Designing a nanobody against a Methylobacteriaceae HMA domain

The surface this nanobody covers is an exposed beta-strand edge and the helix beside it, on an HMA domain-containing protein from Methylobacteriaceae. The strand offers backbone hydrogen bonds and alternating charged and hydrophobic side chains, while the helix presents a lysine. Every structure and outcome here is computed, and none rests on a binding measurement.

Target sequence: MVRYKVEKMGCGGCAKGVTRAVLGVEPEARVDIDLGAKLVTVSGAGGPAERIARAITAAGYPAEPLPAAA

Starting nanobody: QVQLVESGGGLVQPGGSLRLSCAASGFTFSDYGMYWVRQPPGKGLEWVSGITSDSSIIIYADSVEGRFTIIRDNDKKMVYLQMTSLKTEDTAVYYCAKGPSKGITFGPAYEGQGTQVTVSS

Modelled complex:
């Protein structure tokens, strides 16, 4: 799983937009969103984290992959 | 082990109301977001609604917004889906699901047997 910081994600509509972007490139993924922390966690994705970050950014939400937890 | 038991389904006429229940056990319920998905006859799973662990954020699919209400009771370890203004396209098996964190989860996972809702004249 990979976590993404998405600072511009402020509401439920933003969460739907971000999720749509992720599922557009990884349709079998599970997307978990913490709006308070501006955190998107994607599991079940087979492709590189950068592809997902680009998809979220292209949807209007600049996204930065976070390092894996130690 | 995580167990989720859905109930409250039935046969109703269009425009009617039902309240679905989801009884949870086997995990610290108040630490996790919960959500509902449904499977219409002959179709794939459709995400319906999600709620954070403390109910601070609630999100609905566009097709049900304004008609369905998700509620949780952390003391009783229950999630509810109050459905009103039901339409024939709401006919499906409804499943509740546990998220991996306190947040809102979108995805196809479910763990219970579901409860059948049929909306028909």
């Amino acid at each position: 799983m990979v976590r993404y910081k998405v600072e511009k994600m402020g509401c439920g509509g933003c969460a739907k937009g971000v999720t749509r972007a992720v599922l557009g490139v990884e349709p079998e993924a599970r997307v978990d969103i913490d709006l308070g922390a501006k955190l998107v966690t994607v599991s079940g994705a087979g492709g590189p984290a950068e592809r997902i970050a680009r998809a979220i950014t292209a949807a209007g939400y600049p996204a930065e992959p976070l390092p894996a937890a130690a | 082990q995580v167990q989720l038991v859905e109930s409250g389904g039935g046969l109703v006429q269009p425009g009617g109301s039902l309240r679905l229940s989801c009884a949870a056990s086997g995990f610290t319920f108040s630490d996790y977001g919960m959500y509902w998905v449904r499977q219409p006859p002959g179709k794939g799973l459709e995400w319906v609604s999600g709620i954070t662990s403390d109910s601070s954020i609630i999100i609905y699919a566009d097709s049900v917004e304004g008609r369905f209400t998700i509620i949780r009771d952390n003391d009783k370890k229950m999630v509810y889906l109050q459905m009103t203004s039901l339409k024939t396209e709401d006919t499906a098996v409804y499943y509740c699901a546990k998220g991996p964190s306190k947040g809102i989860t979108f995805g196809p996972a479910y763990e219970g047997q579901g409860t059948q809702v049929t909306v028909s004249s």

Numbering is sequential along each chain, with no antibody scheme applied. In the nanobody's third binding loop, CDR3, Ile104 and Phe106 pair their backbones with target Ile33 and Val31. Nanobody Asp62 and Glu65 form salt bridges with target Lys16 on the helix. Each design alters the running best, initially this starting nanobody, and is compared with it.

Problem: What does S101N do in CDR3?

Solution: It is predicted to diminish binding. Ser101 hydrogen-bonds to target Asp32, whereas the variant cannot be placed confidently on the target. Asparagine's larger amide may fit poorly here.

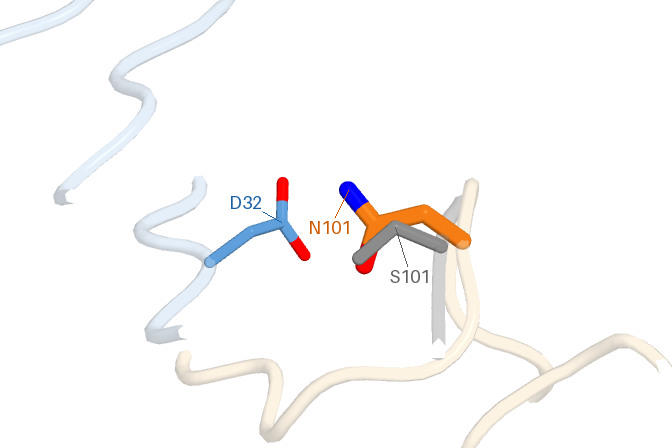
S101N, with the old side chain in gray, the new one in orange and target Asp32 in blue. Throughout, dashed lines are the polar contacts of just the one model drawn; the text follows the consensus of the predictions, so the two can differ.

Problem: How does I59L/I104W fare, with one substitution just past CDR2 and one in CDR3?

Solution: This design is far inferior by the score. Ile59 rests against target Gly12 and Lys16, and Ile104 pairs with the target strand. No dependable binding geometry emerges afterward. Tryptophan's bulk could disturb the pairing, though this design alone cannot separate the two changes.

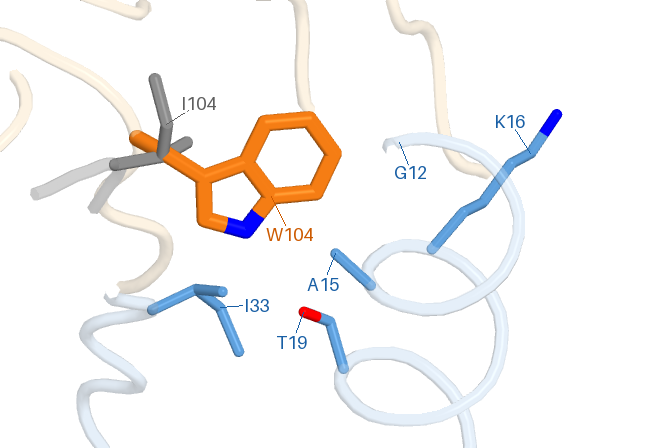
I104W with target Gly12, Ala15, Lys16, Thr19 and Ile33.

Problem: What follows when F106Y adds a hydroxyl to the loop's aromatic ring?

Solution: The modelled interaction gets weaker. Phe106 nestles against target Thr19 and Ile33, between helix and strand, but with tyrosine the docking becomes uncertain. A hydroxyl is probably costly to bury in this largely nonpolar spot.

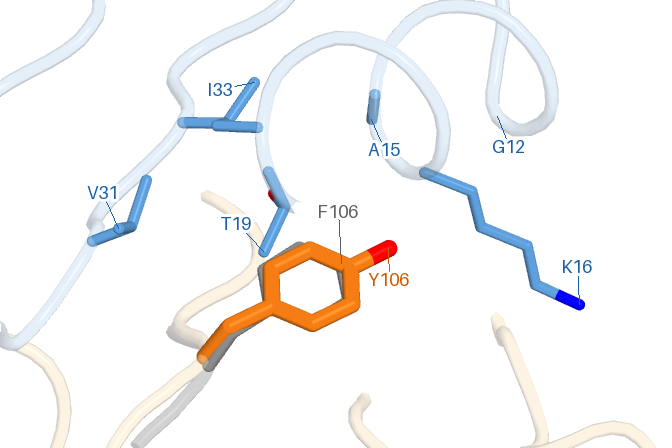
F106Y among target residues including Thr19, Val31 and Ile33.

Problem: What comes of shrinking two loop side chains with S101G/I104T?

Solution: The result is expected to be a much weaker binder. Ser101 and Ile104 hydrogen-bond to target Asp32 and Ile33, and the variant's model is too uncertain to show what survives. Threonine retains the backbone groups needed for pairing, so lost hydrophobic bulk is one possible cause.

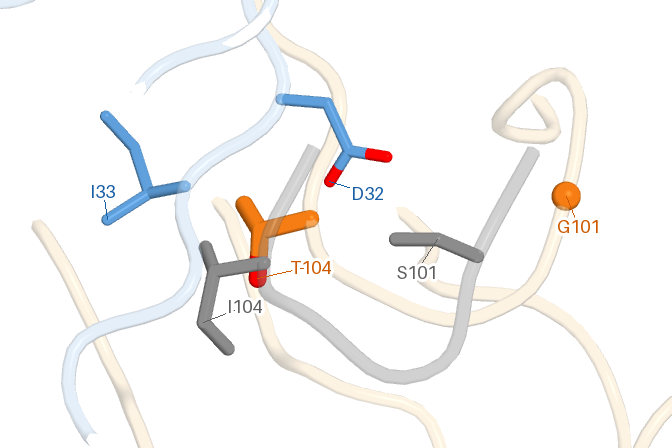
S101G/I104T beside target Asp32 and Ile33.

Problem: What happens when I59L/S101G brings two of those substitutions together?

Solution: The pair is predicted to be neutral, and the starting nanobody remains the running best. Leu59 keeps the contact with target Gly12 but loses Lys16, while Gly101 only grazes target Asp32. Serine's hydrogen bond thus looks dispensable, and position 104 becomes the likely source of both earlier double-substitution setbacks.

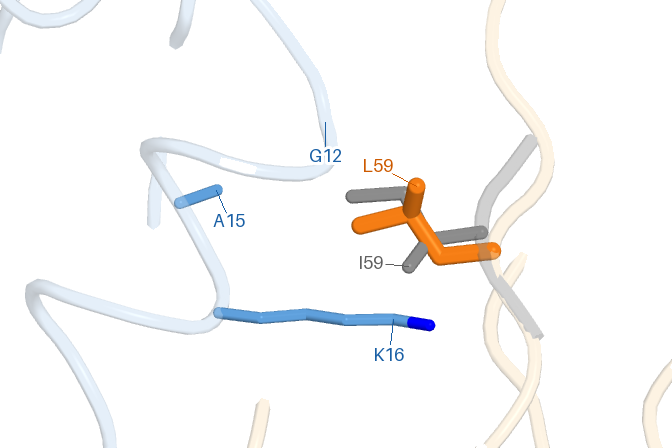
I59L beside target Gly12, Ala15 and Lys16.

Problem: How does the start of CDR3 respond to G99Q/P100R?

Solution: The change is predicted to be strongly deleterious. Gly99 brushes target Arg30 and Pro100 lies against target Asp32, but their replacements yield no trustworthy complex. Glutamine may strain a turn that needs glycine, or the new arginine may repel target Arg30.

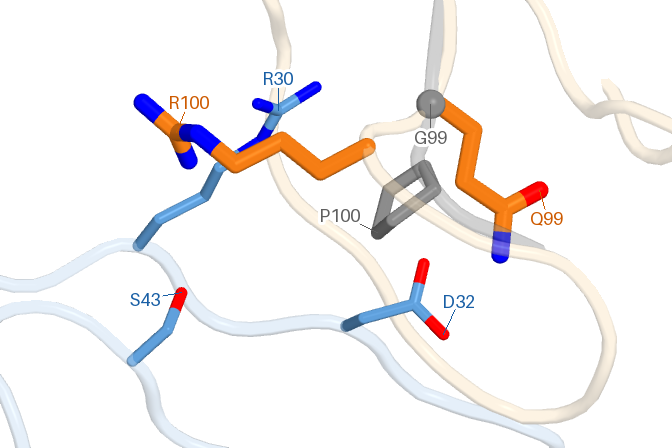
G99Q/P100R laid onto the earlier design's pose, with target Arg30, Asp32 and Ser43.

Problem: What is the effect of K102Y in the middle of the loop?

Solution: By the score, it is inferior. Lys102 forms a salt bridge with target Asp34, while the tyrosine variant has no clear placement. A neutral ring may suit this acidic stretch less than a flexible, positive side chain does.

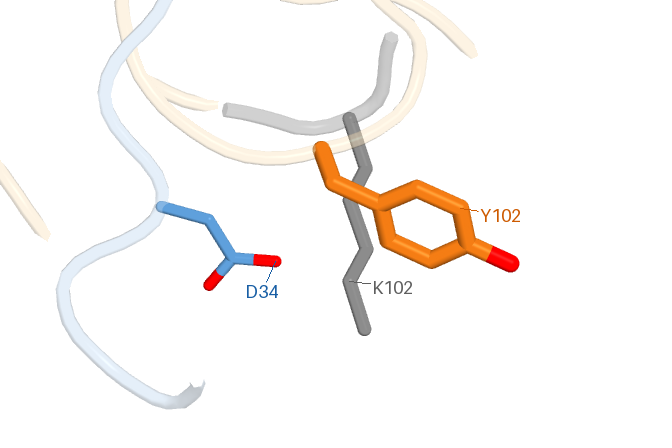
K102Y near target Asp34.

Problem: What about T105E, between the two strand-pairing residues?

Solution: Predicted binding diminishes sharply. Thr105 touches target Arg30 and hydrogen-bonds to target Asp32, and with glutamate the complex is no longer reliably modelled. A longer, negative side chain plausibly repels that aspartate.

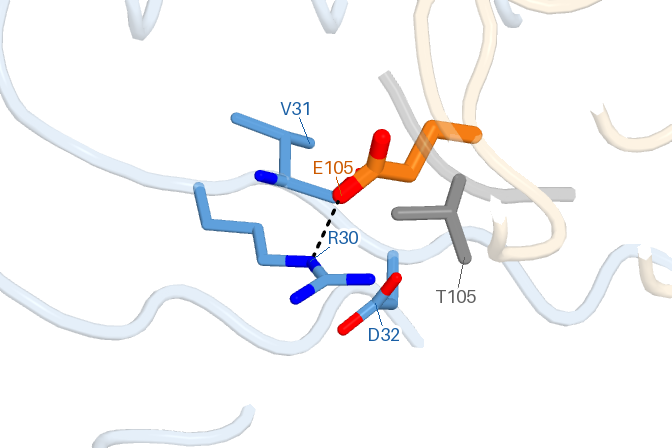
T105E with target Arg30, Val31 and Asp32.

Problem: What does P100L do near the start of CDR3?

Solution: It is predicted to boost binding greatly, and this design becomes the running best. Where proline contacts only target Asp32, leucine also reaches Arg30, Val31 and Ser43. Its branched hydrocarbon probably covers the sheet better, and removing proline may let the loop adjust.

Elsewhere, nanobody Tyr35 gains a hydrogen bond to target Arg30. Nanobody Ser101 and Gly103 gain backbone hydrogen bonds to target Asp32, in place of Ser101's earlier bond. Nanobody Glu65 loses its salt bridge, and Thr105 no longer leans on target Arg30.

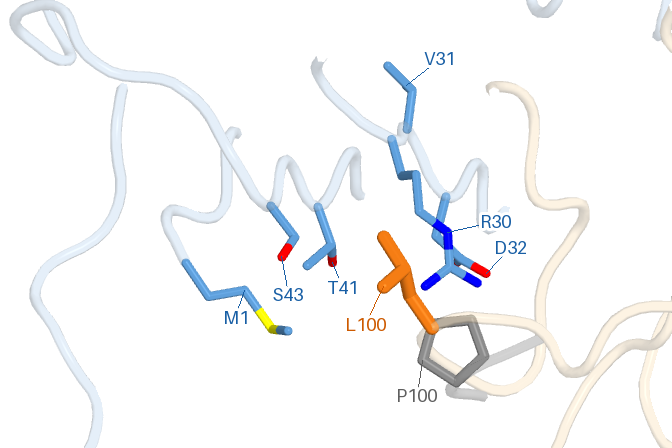
P100L with target residues including Arg30, Val31, Asp32 and Ser43.

Problem: How does L100Q, a polar alternative at the same position, compare?

Solution: The modelled interaction gets much weaker, so leucine stays. Gln100 still contacts target Arg30 and Asp32 and hydrogen-bonds to Ser43, but loses Val31. The new backbone bonds from nanobody Ser101 and Gly103 disappear, although the original Ser101 and Glu65 interactions return. Nonpolar coverage seems more valuable here than an added hydrogen bond.

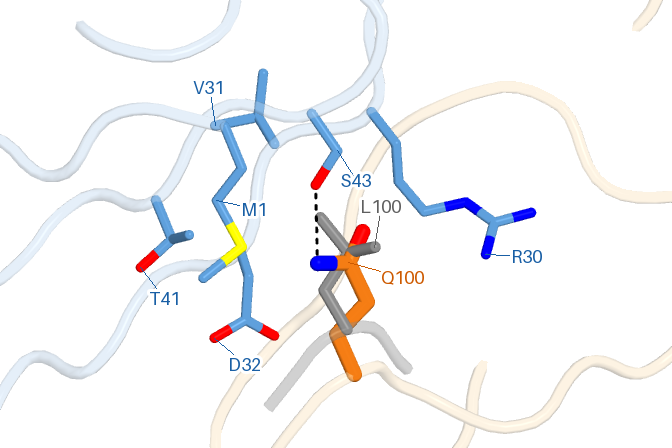
L100Q with target residues including Arg30, Val31, Asp32 and Ser43.

Problem: What happens when P108M replaces the loop's other proline?

Solution: A far weaker binder is expected. Pro108 only skims target Glu28, Ala29 and Arg30, and methionine leaves the docking unresolved. Such light contacts do not explain the loss, so proline may be holding the loop's shape.

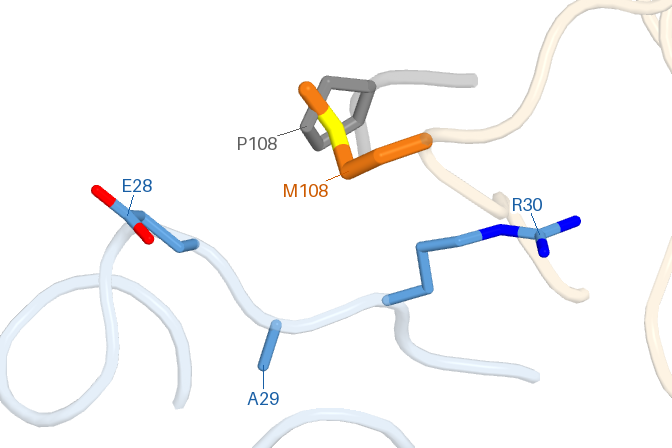
P108M laid onto the earlier design's pose, with target Glu28, Ala29 and Arg30.

Problem: How does the strand-pairing segment take I104H/T105S?

Solution: These substitutions are predicted to be highly deleterious. Ile104 pairs with target Ile33 and Thr105 bonds to target Asp32, but the new contacts cannot be assigned reliably. Both original residues are beta-branched, which favors an extended backbone, so replacing them may loosen the pairing.

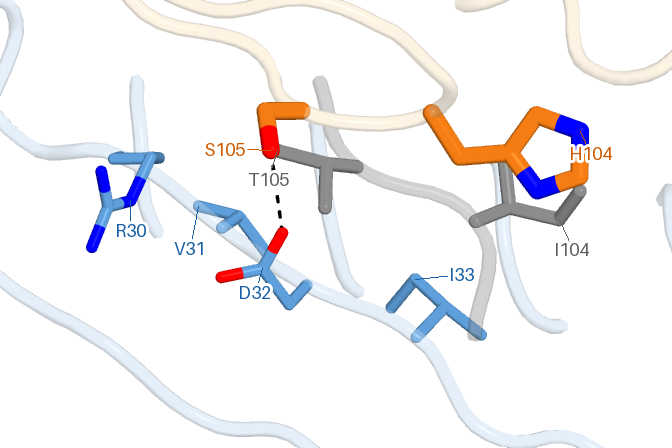
I104H/T105S alongside target Arg30, Val31, Asp32 and Ile33.

Problem: What does exchanging one positive residue for another, K102R, do?

Solution: The design is superior by the score, and Arg102 joins Leu100 in the running best. Lysine's salt bridge to target Asp34 is gone, and arginine makes only glancing contact with target Asp32. The contacts do not account for the gain, though retained charge near these acids may distinguish arginine from tyrosine.

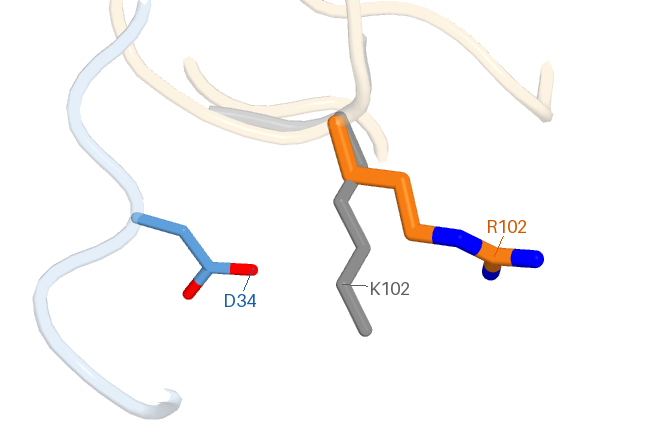
K102R near target Asp34.

Problem: Where does G99N/I104F, at two separate points in CDR3, lead?

Solution: It is predicted to diminish binding severely. Gly99 now has no stable target contact, Ile104 still pairs with target Ile33, and the variant finds no convincing orientation. Either substitution could be responsible, since both positions feature in earlier large losses.

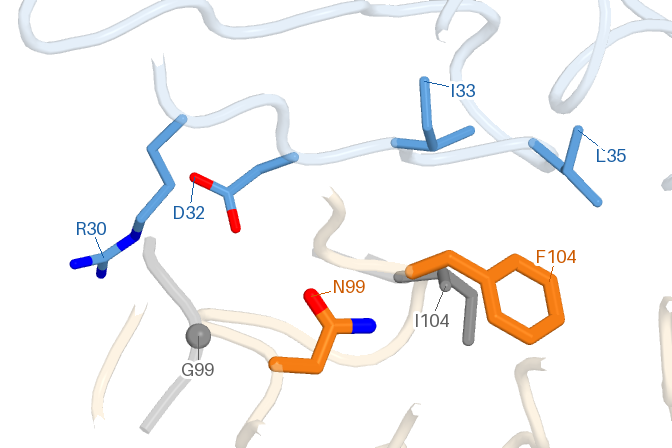
G99N/I104F with target Arg30, Asp32, Ile33 and Leu35.

Problem: What is the result of Y35M, at the edge of CDR1?

Solution: This design is expected to be a weaker binder. Tyr35 hydrogen-bonds to target Arg30, which methionine hardly reaches. The missing hydroxyl is a likely reason, though the ring may also matter.

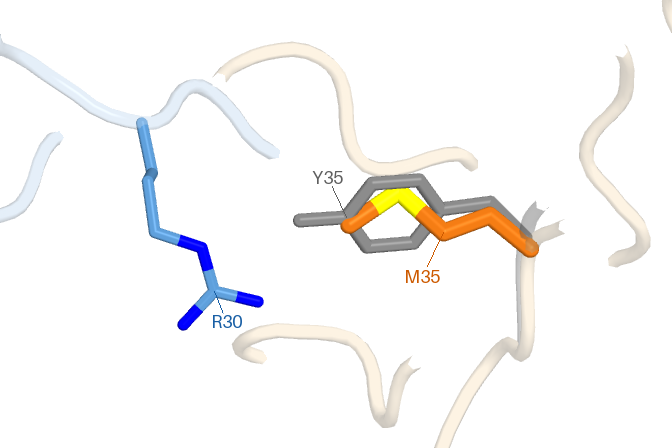
Y35M near target Arg30.

Problem: How does T52N/G103H, spanning CDR2 and CDR3, turn out?

Solution: The pair is predicted to be beneficial, and both substitutions are kept. Gly103 makes a backbone hydrogen bond to target Asp32, whereas His103 lies against target Ile33 and Asp34 and hydrogen-bonds to the latter. Position 52 has no lasting target contact before or after. Histidine's polar ring is therefore the likelier contributor, but neither change is tested alone.

The interface also shifts. Nanobody Glu65 regains its salt bridge, Ser101 trades its backbone bond for its original one, Pro108 settles against target Glu28, and Leu100 leaves target Val31 and Ser43.

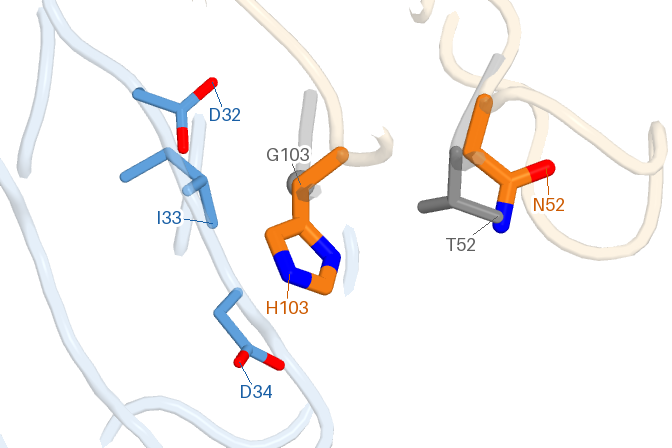
T52N/G103H with target Asp32, Ile33 and Asp34.

The overall best design is T52N/P100L/K102R/G103H. It is far superior to the start by the score, and its interface is predicted with confidence.

Final nanobody: QVQLVESGGGLVQPGGSLRLSCAASGFTFSDYGMYWVRQPPGKGLEWVSGINSDSSIIIYADSVEGRFTIIRDNDKKMVYLQMTSLKTEDTAVYYCAKGLSRHITFGPAYEGQGTQVTVSS

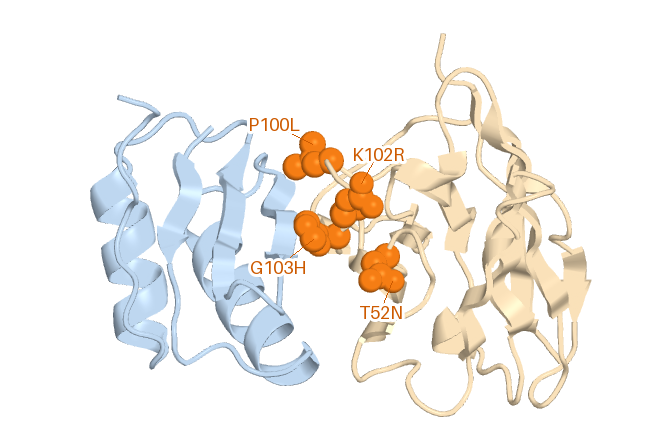
The final complex, with the target in pale blue, the nanobody in pale orange and the side chains that differ from the start as orange spheres.

The predictions favor a binder that pairs with the target's strand edge through Ile104 and Phe106, with the phenyl ring against the helix and Thr105 bonding to target Asp32. Around this core they favor hydrophobic leucine at 100, positive arginine at 102, hydrogen-bonding tyrosine at 35 and, probably, histidine at 103 facing target Asp34. The binder's acidic Asp62 and Glu65 complement target Lys16, although neither is varied.

In the binder, the predictions argue against a hydroxyl on the ring at 106, negative charge at 105, glutamine at 100, asparagine at 101 and tyrosine at 102. They also favor keeping Pro108 and, on the evidence of paired substitutions only, Ile104 and Gly99, all of which may help shape the loop to meet the strand.